# Nanobody substitutions against an acyl carrier protein from Pseudonocardiaceae

Target acyl carrier protein: MTLALTERMDRIREIVAEHLELEVADLDDDSNFIDVYSADSLALMDVLAALEREWGIEIDQSQFARIVDVRSAYEVVAESASW

Starting nanobody, numbered sequentially along the chain: QVQLQESGGGLVQAGGSLRLSCAASERISDYSLVGWFRQAPGREREFLAQILWGIGRTYYAESVKDRTTISRDNAKNTVYLEMNNLNADDTGIYFCAAMPNGLFLTEGSVDYWGQGTQVTVSS

Computed backbone of the complex, before any changes:
């Protein structure tokens, strides 16, 4: 895992934790936001908006179904940002 | 248990428009995604449009976005679909769909389906 990858993943975890009202230490990258953390649609939209704001990107709405955990959020953001 | 009832289907001439309504039996929560699918004969259900109830954010299938509008009336617990410039490929059964929580409607993610309303486009 490159230094840039690690920093980007850490920042995604921080954003997710903030908007789902969790501690970063409680997040697992492969745990489903709705099933494990009981996230609601409004909180998830706030996460998406915050991710877009962080890196100045626009996540295509066709990708929303992919964003179910931290790892898949990273993959979508990386594609949108051309990392 | 939410029940969804579509109305507004029927026979439409090519080049015309459809205007469908879907009334929910209960108040739709702010977290709900509500939307529309259709099924042409011999094909899988196809997503058309969705709206996130609490904020009114919409998303459309690329194939229909240039001629389709989804909207809602919160006071009436009703979602609407308007589609213009119809052609024969738009013939099918149109279904109202709801998911109490989530980001995107898929056939597998929908919790509540309407019974469907037939739209037939004549040439």
């Amino acid at each position: 895992m490159t230094l840039a990858l690690t920093e980007r993943m850490d920042r995604i975890r921080e954003i997710v934790a903030e908007h789902l009202e969790l501690e970063v230490a409680d997040l697992d990258d492969d745990s489903n936001f709705i099933d494990v953390y009981s996230a609601d649609s409004l909180a998830l939209m706030d996460v998406l908006a915050a991710l877009e704001r962080e890196w100045g990107i626009e996540i295509d709405q066709s990708q929303f179904a992919r964003i179910v955990d931290v790892r898949s959020a990273y993959e979508v953001v990386a594609e949108s940002a051309s990392w | 248990q939410v029940q969804l009832q579509e109305s507004g289907g029927g026979l439409v001439q090519a080049g015309g428009s459809l205007r469908l309504s879907c009334a929910a039996s209960e108040r739709i929560s702010d977290y709900s995604l509500v939307g529309w699918f259709r099924q042409a004969p011999g094909r899988e259900r196809e997503f058309l449009a969705q709206i996130l109830w609490g904020i009114g954010r919409t998303y459309y299938a690329e194939s229909v976005k240039d001629r389709t509008t989804i909207s809602r009336d919160n006071a009436k617990n009703t979602v609407y679909l308007e589609m213009n410039n119809l052609n024969a490929d738009d013939t099918g059964i149109y279904f109202c769909a709801a998911m109490p929580n989530g980001l995107f409607l898929t056939e597998g993610s929908v919790d509540y389906w309407g019974q469907g309303t037939q739209v037939t486009v004549s040439s």

Every structure and every verdict on binding here is computed, and none comes from an experiment.

## Trial 1: R57W and F104G

With R57W in CDR2 and F104G in CDR3, the nanobody ranks better than the starting design. W57 lies against the target's M45, as the arginine did, and an indole is plausibly the better partner for methionine. F104 only grazed target residues Q61, F64 and A65, and glycine keeps just the faint touch on A65. Meanwhile the binder's L103 gains contact with F64. The credit cannot be divided, and both substitutions carry forward.

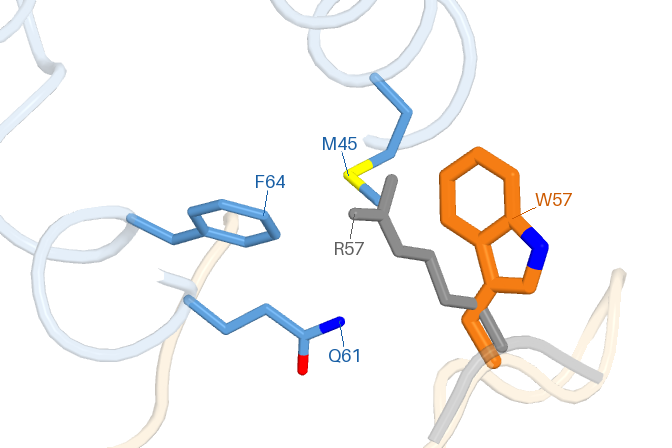
R57W near target residues M45, Q61 and F64, with the old side chain in gray, the new one in orange and the target's residues in blue. Throughout, dashed lines are the polar contacts of just the one model drawn; only those that persist from model to model count as bonds in the text.

## Trial 2: G102P

G102P, in CDR3, ranks far worse than the best design so far. The glycine backbone hydrogen-bonds to the target's S41, and with proline there the model cannot place the nanobody reliably. Proline adds a ring, restricts the backbone and lacks an amide hydrogen, any of which could upset such a close approach.

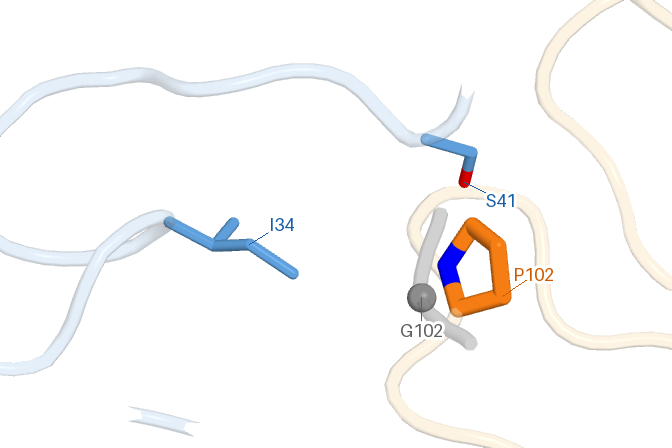
G102P beside target residues I34 and S41, with the variant laid onto the earlier design's pose.

## Trial 3: N101D and L103R

The CDR3 pair N101D and L103R makes binding far less likely, by the model, and leaves the pose uncertain. N101 hydrogen-bonds to the target's A39 backbone and to both backbone and side chain of S41, while resting against I34 and D40. Aspartate would remove its amide donor and put a negative charge beside D40. Arginine at 103 would bring charge to the hydrophobic patch that leucine covers, the target's L44, M45 and F64. Either could account for the loss.

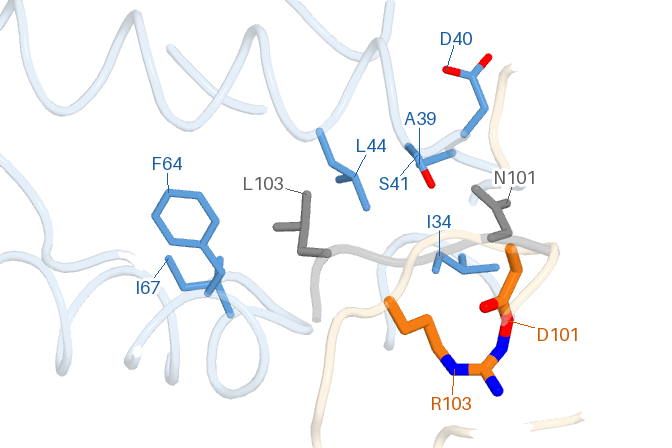
N101D and L103R, overlaid on the earlier pose, among target residues including D40, S41, L44 and F64.

## Trial 4: Y31D and G102N

Combining Y31D in CDR1 with G102N sharply lowers predicted affinity. Y31 lies against the target's D40 and L42 and hydrogen-bonds to S41 through its backbone, but the variant has no dependable pose to compare. Aspartate may be repelled by D40, and asparagine may crowd the spot where G102 meets S41.

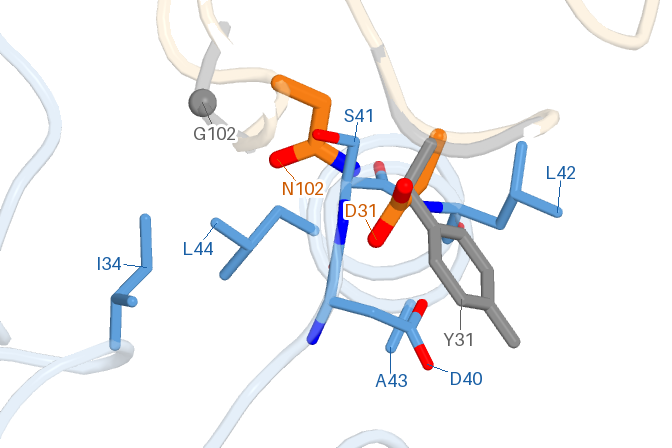
Y31D and G102N near target residues D40, S41 and L42, superposed on the earlier pose.

## Trial 5: D30M

D30M in CDR1 leaves the ranking about where it was. Methionine, like aspartate, only brushes the target's L42, so the more hydrophobic side chain seems to find little to bury. A hydrogen bond appears between the binder's W57 and the target's Q61, without a clear gain, and D30 stays.

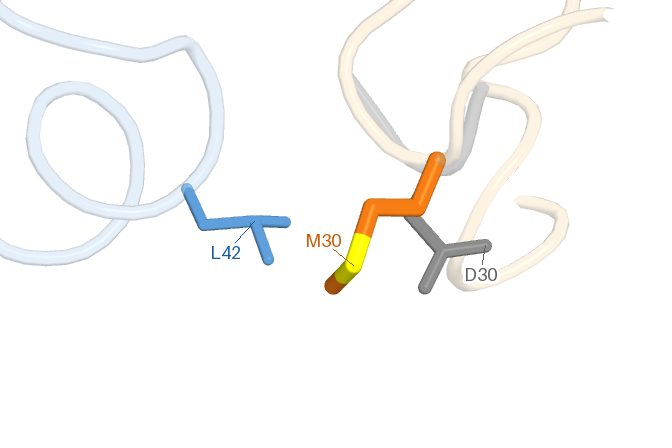
D30M next to the target's L42.

## Trial 6: Y31F and T106I

Predicted affinity is essentially unchanged by Y31F together with T106I in CDR3. F31 keeps the tyrosine's contacts with target residues D40 and L42 and its backbone bond to S41, suggesting that the hydroxyl contributes little. I106 sits more firmly against the target's A65 than threonine did, with no evident benefit. Neither substitution is kept.

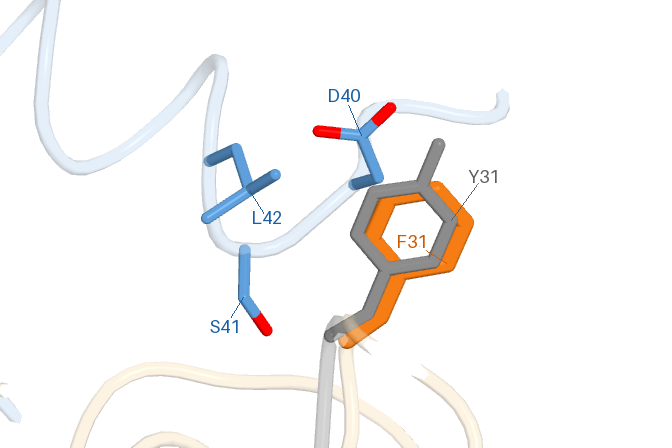
Y31F alongside target residues D40, S41 and L42.

## Trial 7: L103F

L103F on its own ranks worse. Leucine fits against the target's L44, M45 and F64, whereas the model is unsure how the phenylalanine variant binds. Both side chains are hydrophobic, so shape is the likely issue: a larger, flat ring may not settle where the branched leucine does.

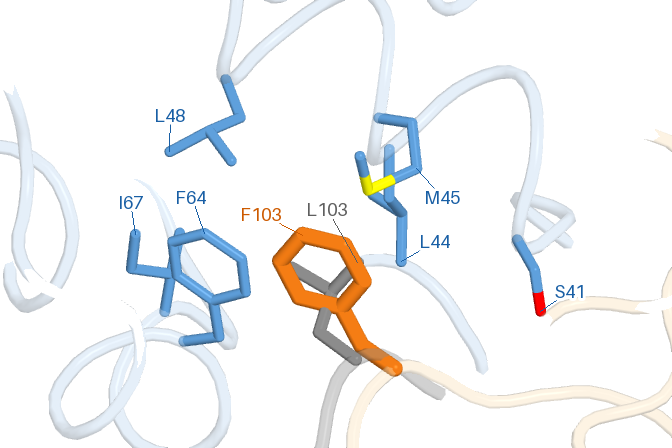
L103F with target residues including L44, M45, L48 and F64.

## Trial 8: Y59Q and G102L

The modelled interface deteriorates severely with Y59Q in CDR2 and G102L, and no convincing arrangement emerges. Y59 had rested on the target's Q61 and S62, and G102 had made its backbone bond to S41. Given the earlier results at 102, leucine's bulk is the natural suspect, although the glutamine's effect cannot be separated out.

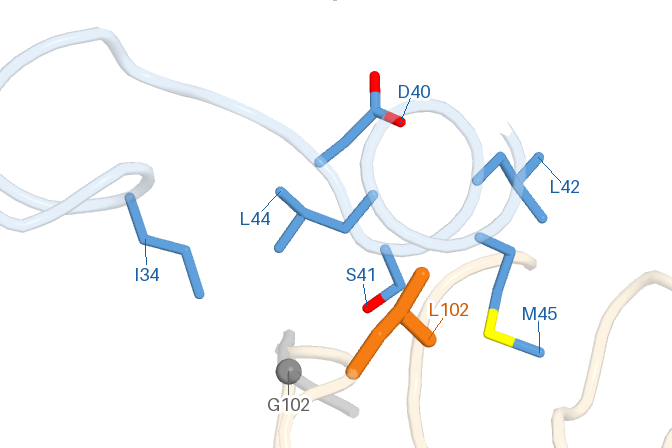
G102L, placed on the earlier pose, near target residues including I34, S41, L44 and M45.

## Trial 9: D30L and L52S

D30L with L52S in CDR2 ranks far worse, and the pose becomes unreliable. D30 is marginal to the interface and has already tolerated methionine, while L52 sits directly against the target's S41 and L42. A small, polar serine would give up much of that packing, making it the likelier cause, though it is not tested alone.

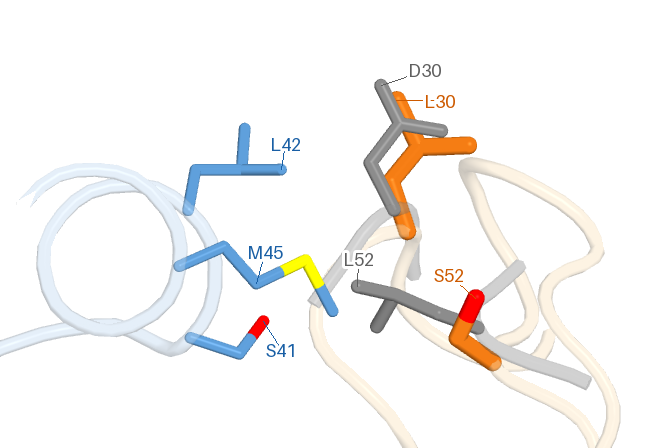
D30L and L52S around target residues S41, L42 and M45.

## Trial 10: G102N and L103V

The nanobody carrying G102N and L103V is much less likely to bind, by the model, which finds no trustworthy placement for it. Asparagine again replaces the glycine that bonds to the target's S41. Valine is shorter than leucine and may fall short of target residues L44, M45 and F64, but this pairing cannot show that.

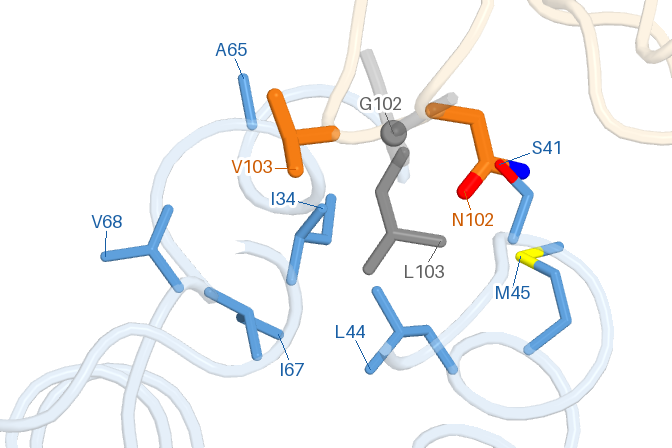
G102N and L103V, laid onto the earlier pose, with target residues including S41, L44 and M45.

## Trial 11: D30N and T106I

D30N plus T106I ranks about level with the best design so far. N30 skims the target's L42 just as aspartate did, and I106 again makes fuller contact with the target's A65. Both positions appear peripheral, since neither removing the charge nor adding this contact shows an advantage. D30 and T106 remain.

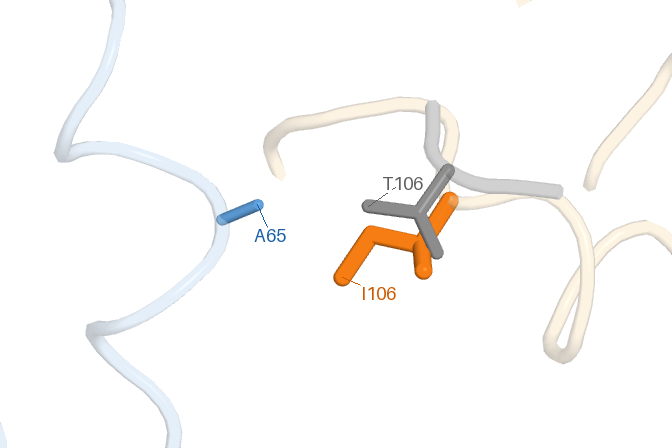
T106I beside the target's A65.

## Trial 12: W57Y and G102Y

Predicted affinity is far lower with W57Y and G102Y. The original residues met the target at M45 and S41, respectively, and the variant's contacts are uncertain. Tyrosine at 57 is still aromatic and could plausibly lie against methionine. At 102 it puts a whole ring where there was only a hydrogen, which looks the more disruptive change.

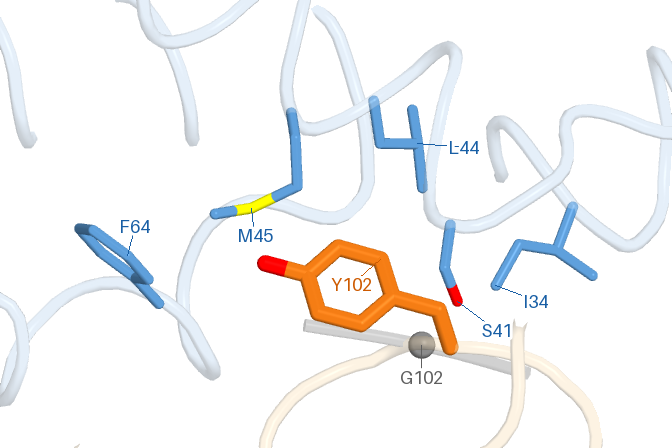
G102Y, superposed on the earlier pose, among target residues including I34, S41, L44 and F64.

## Trial 13: N101G and G102Y

N101G paired with G102Y also ranks far worse, with no well-defined binding mode. Glycine at 101 removes the side-chain amide from the hydrogen-bond network around the target's A39 and S41. Whatever room or flexibility it adds does not rescue the neighbouring tyrosine.

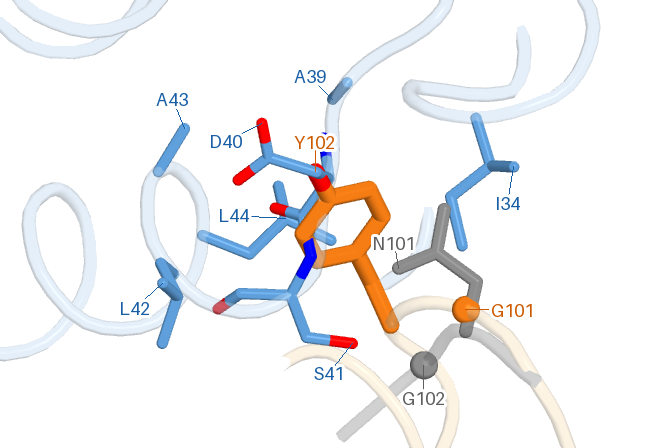
N101G and G102Y, overlaid on the earlier pose, near target residues including A39, D40 and S41.

## Trial 14: G102D and T106W

With G102D and T106W, the modelled interface deteriorates badly and the nanobody's position is in doubt. Aspartate adds both bulk and negative charge at the contact with the target's S41, next to D40. Tryptophan could also be too large where T106 only grazed the target's A65, but the run of losses at 102 offers a sufficient explanation.

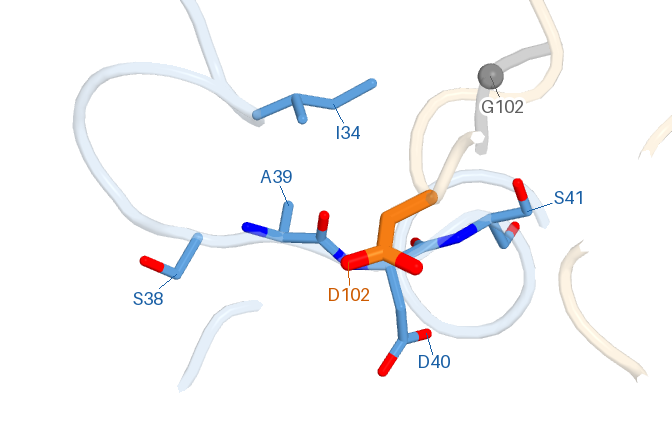
G102D, placed on the earlier pose, beside target residues including A39, D40 and S41.

## Trial 15: Y31R

Y31R alone ranks better and becomes the best design so far. Arginine keeps the contact with the target's D40 and the backbone hydrogen bond to S41, while giving up tyrosine's contact with L42. No salt bridge is seen, so the contacts alone do not explain the gain. A general attraction between the positive side chain and the acidic D40 is a reasonable inference.

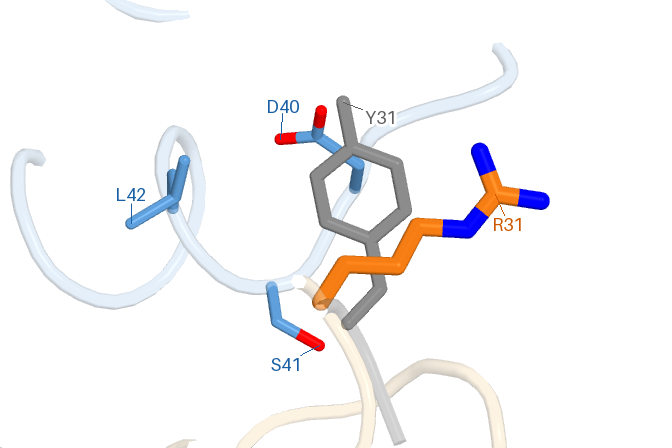
Y31R with target residues D40, S41 and L42.

## Trial 16: R31K and Y59S

R31K and Y59S together raise predicted affinity far above that of the R31 design. Lysine retains arginine's contacts with the target's D40 and S41 and now forms a salt bridge with D40. S59 still touches the target's Q61 despite its smaller size, and the binder's W57 and L103 both gain contact with the target's L48.

The charge pair is an attractive explanation, but losing the tyrosine ring may also let the surfaces settle closer. Neither substitution is isolated, and both carry forward.

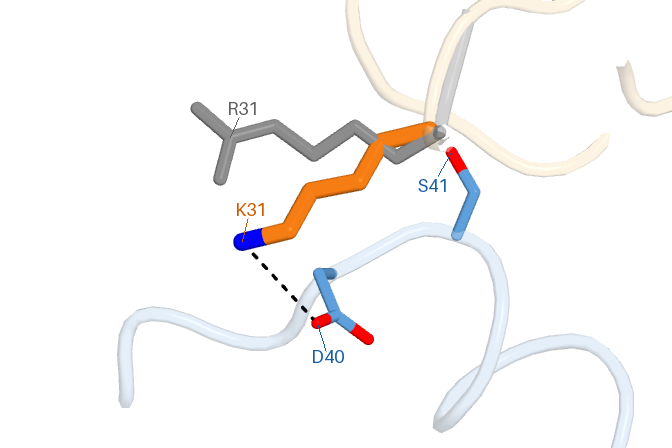
R31K beside target residues D40 and S41.

## Trial 17: K31R and M99R

The design with K31R and M99R in CDR3 ranks worse than the best design so far. R31 keeps the backbone bond to the target's S41 but loses both the packing and the salt bridge with D40. M99 had no consistent target contact, and R99 only just reaches the target's I34 and A65.

Elsewhere, the binder's Q50 and the backbone of its L105 gain hydrogen bonds to the target's Q61, and the binder's E62 is no longer close to the like-charged target D60. Against that, the binder's L52 and L103 lose contact with target residues S41 and I67, respectively. These losses and the missing salt bridge probably outweigh the gains, though either substitution could be responsible. K31 and M99 stay.

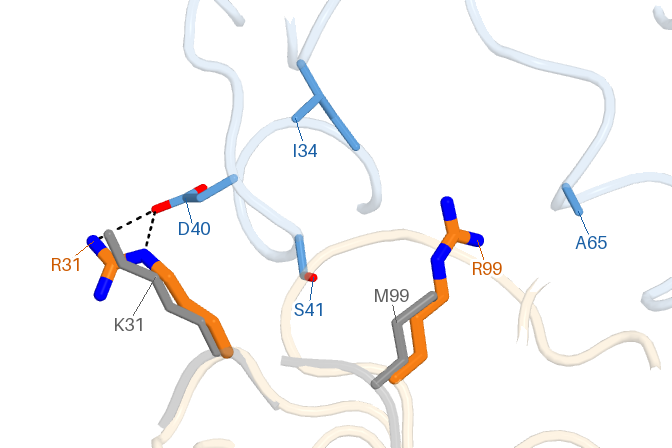
K31R and M99R with target residues I34, D40, S41 and A65.

## Trial 18: N101T and G102N

N101T with G102N makes binding far less likely, by the model, and no pose can be trusted. Threonine is shorter than asparagine and probably cannot reproduce its hydrogen bonds to the target's A39 and S41. Its own cost is unknown, because G102N, which alters the residue bonding to S41, has accompanied a large drop each time.

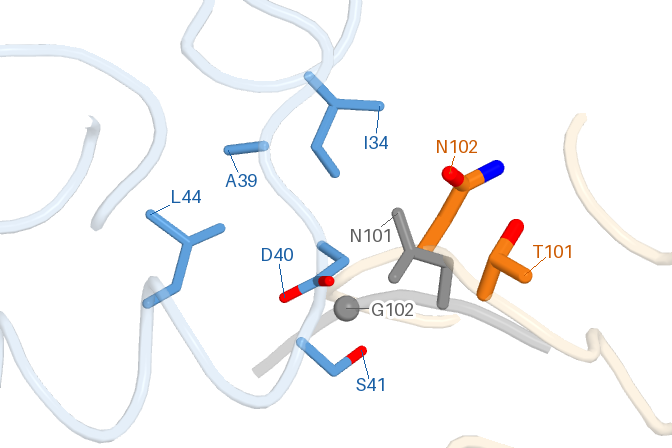
N101T and G102N near target residues including A39, D40 and S41.

## The final design and what the target favors

The best design overall comes from trial 16. It carries Y31K, R57W, Y59S and F104G, ranks far better than the start, and has a confidently predicted interface.

Final nanobody: QVQLQESGGGLVQAGGSLRLSCAASERISDKSLVGWFRQAPGREREFLAQILWGIGWTSYAESVKDRTTISRDNAKNTVYLEMNNLNADDTGIYFCAAMPNGLGLTEGSVDYWGQGTQVTVSS

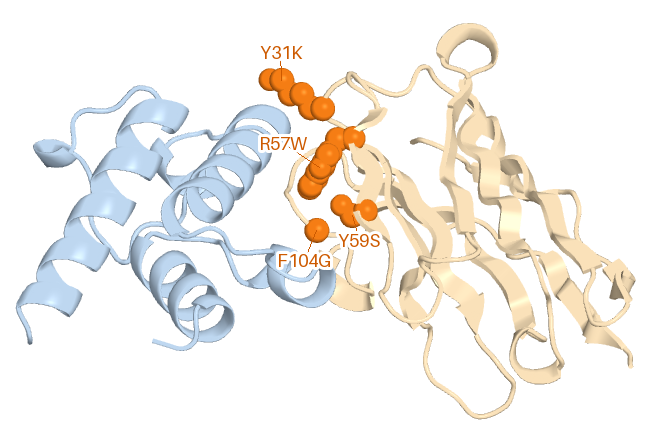
The whole final complex, with the target in pale blue, the binder in pale orange and side chains that differ from the start as orange spheres.

The predictions favor a close polar fit around the target's A39, D40 and S41, where a loop runs into a helix. The binder's N101 supplies hydrogen bonds there, G102 bonds to S41 through its backbone, and K31 does likewise while pairing with D40. Position 31 favors a positive side chain, with lysine in the best design. Position 102 appears to need glycine, presumably for its size or backbone freedom: every variant that replaces it ranks far worse, although only proline is tested alone. The case for N101 rests on its contacts, since it is never changed by itself.

Alongside this, the modelled interface calls for hydrophobic cover of the target's mostly helical face. The binder's L103 meets L44, M45, L48, F64 and I67; W57 meets M45, L48 and F64; and L52 and I55 cover L42. Leucine is preferred to phenylalanine at 103. Small residues at binder positions 59 and 104 belong to the improved designs, though neither has separate credit, and the substitutions tried at 30 and 106 bring no gain.

The predictions argue against any side chain at 102 and against added bulk at 103. On less direct evidence, they also disfavor acidic residues facing the target's D40, charge on its hydrophobic patch, and a small polar residue in place of the binder's L52.